# Mutating an antibody Fv against a Vibrio HTH protein

A glutamate, flanked by an arginine and an aspartate, stands out in the charged tail of the target, an HTH domain-containing protein from Vibrio. The binder is an antibody Fv with a heavy and a light chain. Every structure and binding outcome here is computed, and none is measured.

Target sequence, possibly one domain of the protein: MSNLFLSENRSQYLKSLFPELTDKQFNCLFYYSLGFPSEKIAKIVGCSNKTIRNQIQILKEKLSLHTSSDLRIIFLIRVITPREDHA

Starting design: VH: EVQLVQSGAEVKKPGDSLKISCKGSGYDFTKYRIGWVRQKPGKGLEWMGIISPSSGRTRYSPSSLGQVSISVDKSISTAYLQWSSLKASDTAMYYCARNLRLRNSWYGGGAFEYWGQGTLVTVSS VL: QSVLTQPPSVSAAPGQKVTISCSGSNSNISLTRVSWYQQLPETAPKLLIYENNKRPSGIPDRFSGSKSGTSATLGITGLQTGDEADYYCGTYDVIKRVNVFGTGTKVTVL

Predicted structure:
Amino acid sequence: MSNLFLSENRSQYLKSLFPELTDKQFNCLFYYSLGFPSEKIAKIVGCSNKTIRNQIQILKEKLSLHTSSDLRIIFLIRVITPREDHA
Amino acid sequence: EVQLVQSGAEVKKPGDSLKISCKGSGYDFTKYRIGWVRQKPGKGLEWMGIISPSSGRTRYSPSSLGQVSISVDKSISTAYLQWSSLKASDTAMYYCARNLRLRNSWYGGGAFEYWGQGTLVTVSS
Amino acid sequence: QSVLTQPPSVSAAPGQKVTISCSGSNSNISLTRVSWYQQLPETAPKLLIYENNKRPSGIPDRFSGSKSGTSATLGITGLQTGDEADYYCGTYDVIKRVNVFGTGTKVTVL
Repeated sequence: MSNLFLSENRSQYLKSLFPELTDKQFNCLFYYSLGFPSEKIAKIVGCSNKTIRNQIQILKEKLSLHTSSDLRIIFLIRVITPREDHA
Repeated sequence: EVQLVQSGAEVKKPGDSLKISCKGSGYDFTKYRIGWVRQKPGKGLEWMGIISPSSGRTRYSPSSLGQVSISVDKSISTAYLQWSSLKASDTAMYYCARNLRLRNSWYGGGAFEYWGQGTLVTVSS
Repeated sequence: QSVLTQPPSVSAAPGQKVTISCSGSNSNISLTRVSWYQQLPETAPKLLIYENNKRPSGIPDRFSGSKSGTSATLGITGLQTGDEADYYCGTYDVIKRVNVFGTGTKVTVL
């Protein structure tokens, strides 16, 4: 799924920082980290608000985070810090 | 069966150099990072650093940076921990441990899944 | 100097439950995943719990893990004499970019 605010090259780079996420999950995290409420994300991607709230819960589980606000923090930290090697 | 087999115990004097080894078997050595953990007598576990065998890239704890060197030889599936000049305070048990593969998780984390048996290093005059 | 703080010791009779706390910070436990290790006397550490609450194969379900805020907890139910060991939490600090271990907890079976 294309990202509304990113070129394909930028999108591929940022996705590489979150290898645990699917493309849809990454896009949800990206929009959420920009500050969009779930209702606005739902309109952007063309689904229900409940679907986005469920995806936010899935993101917290996949990233092992306690609060939704932690999603925005981990997004920023990975973007601004040097990338770790896989192996 | 995944195994990490470490070199034998060492008795050294201050100022000696030392290189201890950790040989991995039963898995693709280049797919998993190797960490080094020390345990001084009667003390807890202390992370020293980690190496990515595919690139050779390392990261050290602040206390280990500039004090030890971590390296690999991929051709023999072996990681190393090396001192140029041992101190008495280096007396400890040294473990190597294989980090969980982080494909589906955020980088920099992960548990240490398999551990070597330990190498006791004793440094005394 | 980022360390995870654990109680030095806990004890209980066989069959009882113990819990071991692990106190960290926003830059480690809150934002990352927690693991737990058992170190039996004179042996290498052994992974008990990873990703906050998951058990590797071969670890019985009487070992459980959880995390809340900046703290994590290991639970041991049905305590057995073979559980006498040192227990360590471990995590990653995303700001300092280091792995850290807890101070360790000795479990004594009375």

Residues are numbered sequentially along each chain, with no antibody numbering scheme. Each mutant is made from and compared with the parent sequence, meaning the best design so far.

## Heavy R59Q

What happens when heavy R59 in CDR-H2 becomes a neutral glutamine?

The starting design has no reliable placement on the target, so the arginine's partners are unknown. The mutant is predicted to bind worse and is dropped. It cannot be placed either, which leaves the loss unexplained.

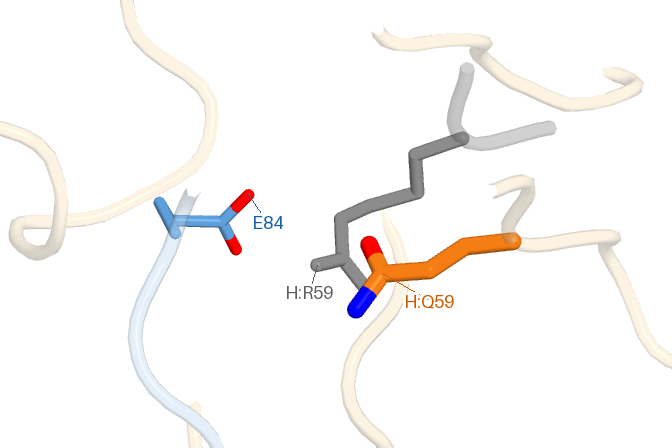
Heavy R59Q is shown near target E84, with the old side chain gray, the new one orange and the target blue. Each close-up shows one of several predicted models, with close polar atoms joined by dashes; a bond that most other predictions lack is treated as absent in the text.

## Heavy Y32W

Does a larger aromatic ring in CDR-H1 make a difference?

Heavy Y32 has no contacts that can be assigned. With tryptophan the prediction is about level, and the parent sequence stays. The binding geometry remains uncertain.

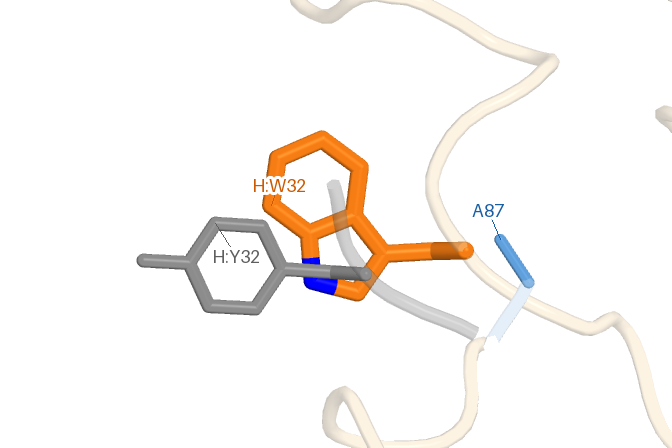
Heavy Y32W is shown with target A87.

## Heavy T30I, R33E and R103K

How does a charge reversal in CDR-H1 fare alongside a nearby isoleucine and a lysine in CDR-H3?

None of the old residues has a known partner. The mutant comes out behind in the prediction and is set aside. It offers no trustworthy structure, and the three effects cannot be separated.

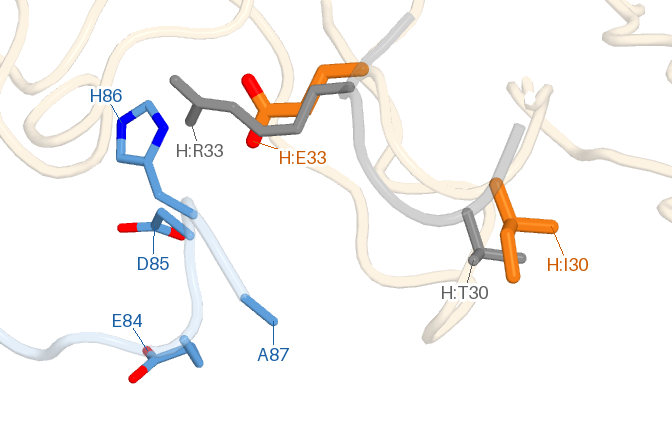
Heavy R33E and T30I appear with target E84, D85, H86 and A87.

## Light N52S

What comes of shortening a polar side chain in CDR-L2?

What light N52 touches is unknown at this stage. Serine leaves predicted binding essentially unchanged and is not kept. The Fv still has no well-defined position.

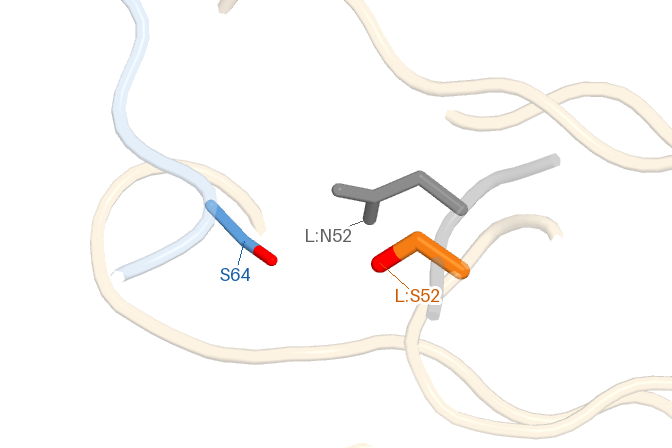
Light N52S is shown beside target S64.

## Heavy R103P and W106Y, light S30N

What if CDR-H3 takes a proline and a tyrosine while CDR-L1 takes an asparagine?

The old residues again have no assignable contacts. The modelled interface improves, and all three mutations enter the parent sequence.

The Fv now settles into a definite position. Heavy P103 rests against target P19. Heavy Y106 lies against target R83 and H86, and its backbone hydrogen-bonds to that of target E84. Light N30 hydrogen-bonds to target D70. Proline may stiffen CDR-H3 while asparagine anchors the light chain to a helix, but no single mutation can take the credit.

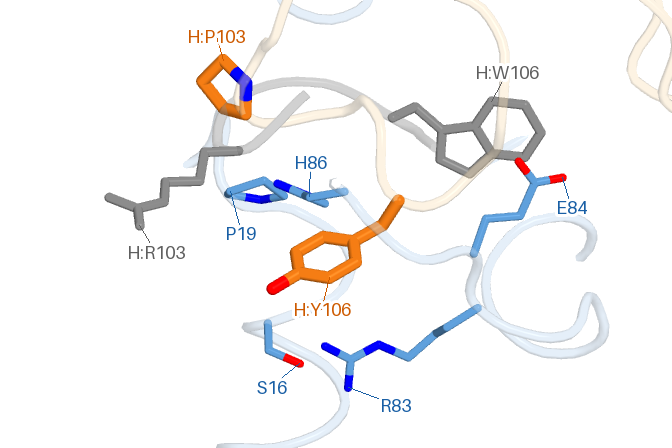
Heavy W106Y and R103P appear with target S16, P19, R83, E84 and H86, the old binder overlaid on the new pose.

## Heavy R57H, light N30H and L31W

What do three ring-bearing side chains do in CDR-H2 and CDR-L1?

Heavy R57 forms a salt bridge with target D85, light N30 bonds to target D70, and light L31 sits against target D70 and I73. Replacing them brings a large predicted loss, and the mutant is discarded. It can no longer be placed reliably. Histidine is shorter than arginine and mostly neutral, so a lost salt bridge is one plausible contributor.

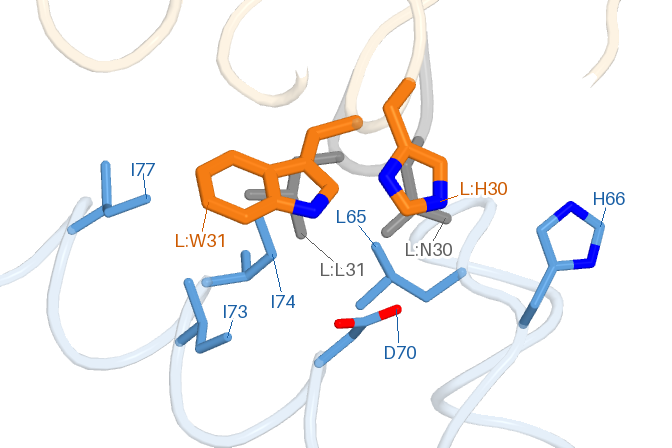
Light L31W and N30H are shown with target residues including H66, D70, I73 and I77.

## Heavy G108E

What follows when a glycine in CDR-H3 becomes glutamate?

Heavy G108 only grazes target E84. The mutant is predicted to bind far better and becomes the parent sequence.

Heavy E108 itself merely brushes target D85 and H86. Nearby, however, heavy Y106 gains packing against target R78, a hydrogen bond from its backbone to target E20, and another to the backbone of target E84. Meanwhile heavy R33 loses a salt bridge with target E84, and heavy S52 and S55 lose contacts with target D85. The benefit is probably indirect: replacing a flexible glycine may favor a loop shape that seats the tyrosine better.

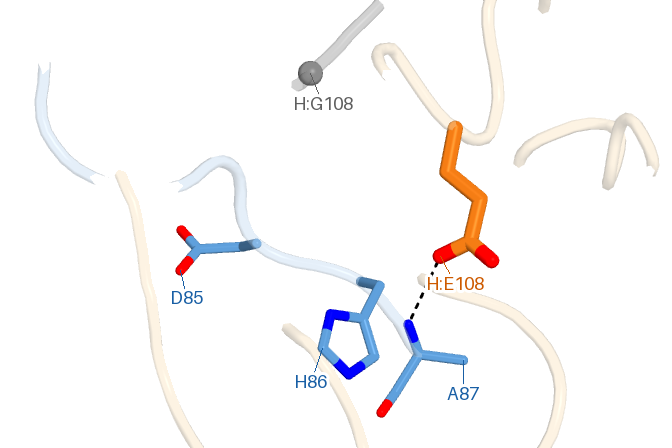
Heavy G108E appears with target D85, H86 and A87, the old binder overlaid on the new pose.

## Light R33H

How does histidine compare with arginine at this CDR-L1 position?

Light R33 hydrogen-bonds to the backbone of target K62 and leans on target S64. The modelled interface deteriorates sharply, so arginine stays. No dependable placement remains, perhaps because histidine cannot reach the backbone at the end of that target helix.

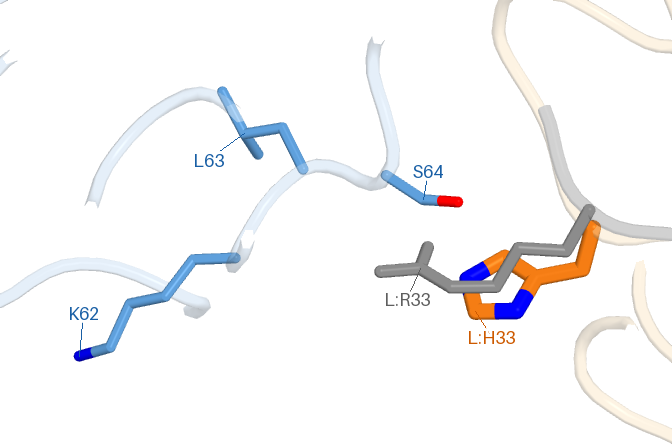
Light R33H is overlaid on the earlier pose beside target K62, L63 and S64.

## Heavy R57S, S105T and Y106V

What is the effect of serine in CDR-H2 with two branched residues in CDR-H3?

Heavy R57 pairs with target D85, and heavy S105 skims target P19 and E20. Heavy Y106 nestles among target L17, P19, R78 and E84, with hydrogen bonds to target E20 and E84. The combination is expected to reduce affinity greatly and is not kept. Its contacts cannot be determined, but valine probably cannot fill the tyrosine's space, and serine cannot form a salt bridge.

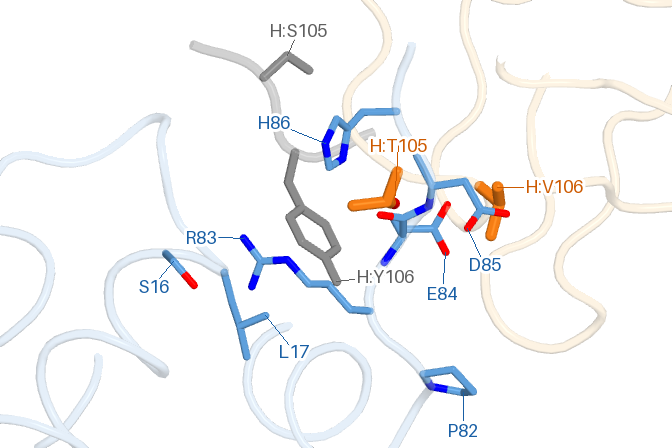
Heavy Y106V and S105T are overlaid on the earlier pose near target S16, L17 and P82 through H86.

## Heavy T30Q, K31M and R33Y

How does the Fv respond to three mutations in CDR-H1?

Heavy T30 and K31 hardly reach target A87, whereas heavy R33 lies against target H86 and A87. The mutant comes out far behind in the prediction, and the parent sequence stands. Its position on the target becomes uncertain. Removing two positive charges near an acidic tail may contribute.

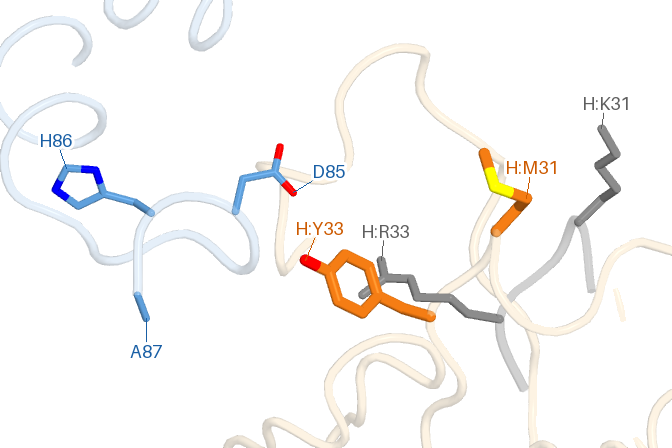
Heavy R33Y and K31M are shown with target D85, H86 and A87.

## Heavy R33F

What if heavy R33 alone changes, to phenylalanine?

The arginine rests on target H86 and A87. This mutant is predicted to bind far worse and is dropped. Here one mutation is enough to unsettle the placement, suggesting that a nonpolar ring is a poor substitute for a flexible, charged side chain beside this tail.

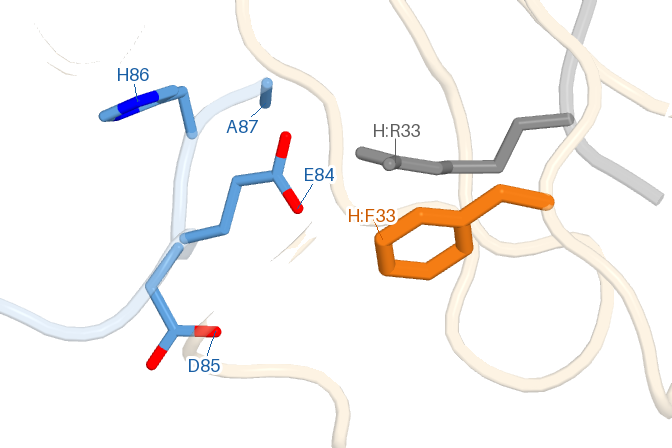
Heavy R33F is shown with target E84 through A87.

## Light Y92K

What does a positive charge do at this CDR-L3 position?

Light Y92 both presses against target E84 and hydrogen-bonds to it. Lysine gives a large predicted loss, so tyrosine is retained.

Light K92 makes no lasting target contact. Heavy R33 gains a salt bridge with target E84 and heavy S52 meets target D85, but heavy Y107 loses its packing against target I74. The rigid ring probably positions a hydrogen bond in a way that flexible lysine cannot, despite its complementary charge.

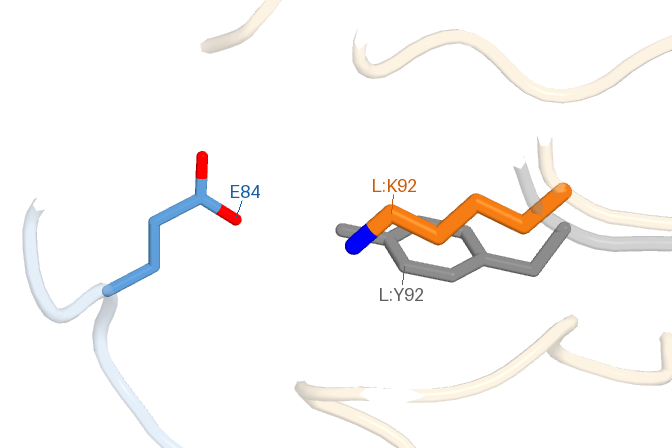
Light Y92K is shown beside target E84.

## Heavy N99R

What happens with arginine near the base of CDR-H3?

Heavy N99 has no persistent contact with the target. The mutation is expected to enhance affinity and joins the parent sequence.

Heavy R99 has no persistent contact either, but heavy S52 now lies against target D85, and heavy R101 against target H86. The arginine may adjust neighboring loops or attract the acidic tail from a distance, though the contacts do not settle the cause.

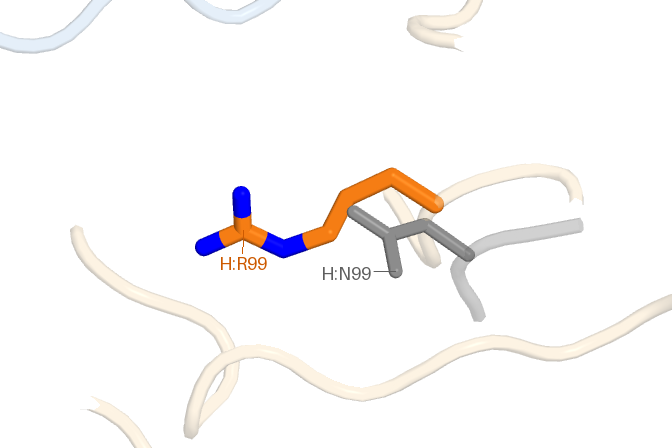
Heavy N99R is shown with no target residue near enough to draw.

## Heavy R33N

How does a small polar residue fare at heavy position 33?

Heavy R33 now hydrogen-bonds to the backbone of target D85 and runs along target D85, H86 and A87. With asparagine the modelled interface deteriorates greatly, and the mutation is rejected.

Heavy N33 keeps the backbone bond and adds a bond to target E84. Heavy S55, R99 and Y107 also gain polar contacts with the tail. However, heavy S52 loses its hydrogen bond to target D85, and heavy Y106 loses those to target E20 and E84. The new bonds apparently do not make up for these losses and for the arginine's packing.

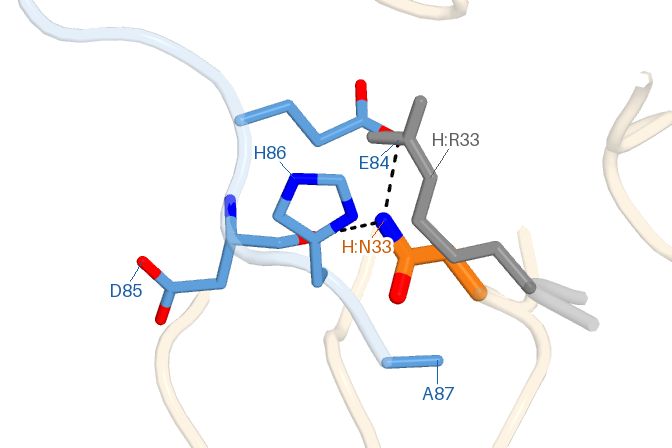
Heavy R33N is shown with target E84 through A87.

## Heavy E108P, light R33K and R97F

What results from changing CDR-H3, CDR-L1 and CDR-L3 together?

Heavy E108 just brushes target H86. Light R33 forms a salt bridge with target E20 and bonds to target S64 and the K62 backbone. Light R97 pairs with target E84 and holds target P82 through packing and a backbone bond. The mutant falls far behind in the prediction and is not carried forward.

The Fv shifts on the target. Heavy P108 grazes target D85, light K33 has no stable partner, and light F97 lies against target I80, T81 and P82. Heavy R33 slides from target D85 and H86 toward E84. The lost arginine contacts probably outweigh the new packing, although proline may also contribute.

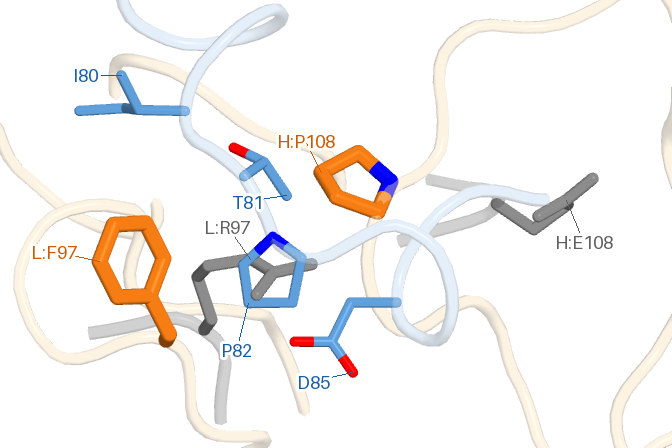
Light R97F and heavy E108P appear with target I80, T81, P82 and D85, the old binder overlaid on the new pose.

## Heavy R57Y

What does tyrosine do in place of this CDR-H2 arginine?

Heavy R57 lies against target D85 and forms a salt bridge with it. The mutation is expected to reduce affinity steeply, so the parent sequence is unchanged. The mutant has no credible placement. A need for positive charge here would fit both this result and the earlier combinations containing histidine or serine.

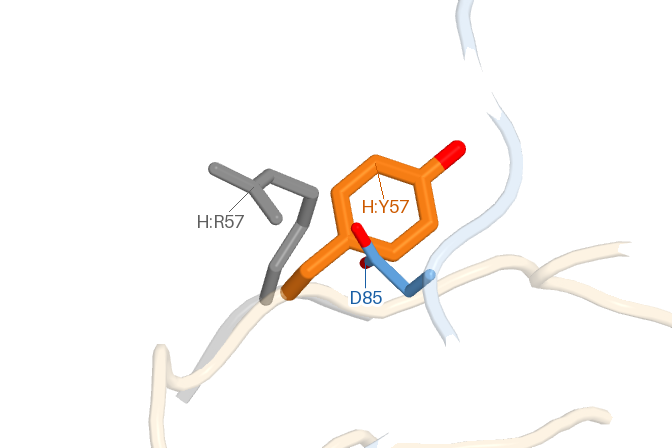
Heavy R57Y is overlaid on the earlier pose beside target D85.

## Light N30D, L31K and Y92F

What if CDR-L1 takes two charged residues and a CDR-L3 tyrosine becomes phenylalanine?

Light N30 bonds to target D70, light L31 touches target D70 and I73, and light Y92 holds target E84. The predicted loss is large, and the mutant is dropped. Its contacts cannot be assigned. Aspartate may repel target D70, lysine may suit target I73 poorly, and phenylalanine lacks a hydrogen-bonding hydroxyl, but none of these effects is isolated.

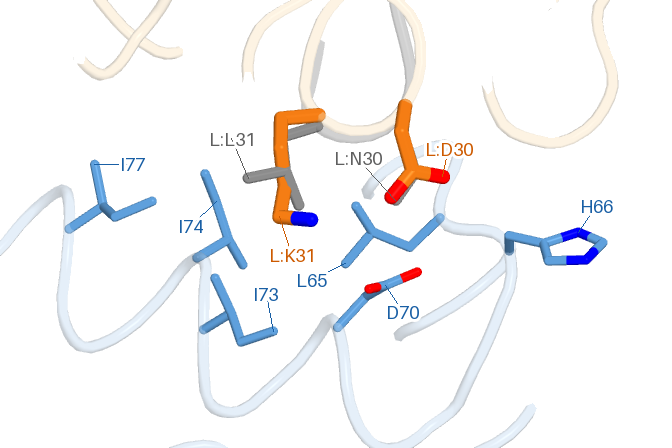
Light L31K and N30D are overlaid on the earlier pose near target residues including H66, D70, I73 and I77.

## The resulting design

The best design overall carries heavy N99R, R103P, W106Y and G108E with light S30N. It is predicted to bind far better than the start, with a confidently modelled interface.

Final sequence: VH: EVQLVQSGAEVKKPGDSLKISCKGSGYDFTKYRIGWVRQKPGKGLEWMGIISPSSGRTRYSPSSLGQVSISVDKSISTAYLQWSSLKASDTAMYYCARRLRLPNSYYEGGAFEYWGQGTLVTVSS VL: QSVLTQPPSVSAAPGQKVTISCSGSNSNINLTRVSWYQQLPETAPKLLIYENNKRPSGIPDRFSGSKSGTSATLGITGLQTGDEADYYCGTYDVIKRVNVFGTGTKVTVL

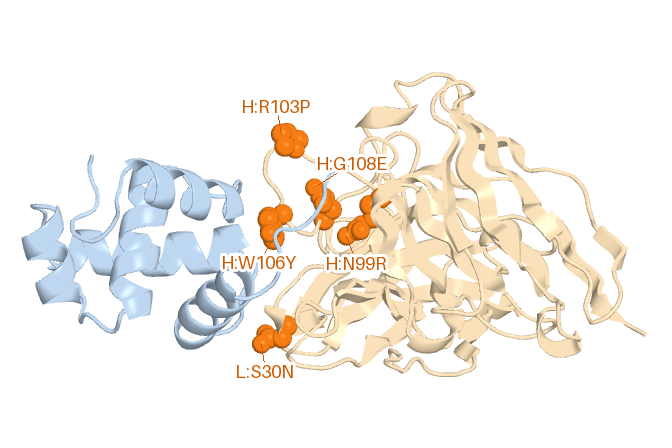
The whole complex shows the target in pale blue, the binder in pale orange and the side chains that differ from the start as orange spheres.

## What does this target want from a binder?

The predictions favor arginines and tyrosines around the target's acidic tail. Heavy R33 and R57 engage target D85, while light Y92 and R97 engage target E84. Heavy Y106 links that tail to target L17, P19, E20 and R78, with heavy Y107 packing alongside. Heavy E108 and R99 are also favored, apparently through indirect effects.

Away from the tail, the predictions favor arginine at light 33, reaching target E20, K62 and S64. The model also places a neutral hydrogen-bonding residue, light N30, at target D70, and nonpolar light L31, V94 and I95 along target I73 and I77, though their separate contributions are untested.

The clearest things to avoid are the single mutations with large predicted losses: phenylalanine or asparagine at heavy 33, tyrosine at heavy 57, histidine at light 33 and lysine at light 92. Opposite charge or extra hydrogen bonds alone do not ensure a predicted gain, which seems to depend on reach and packing as well.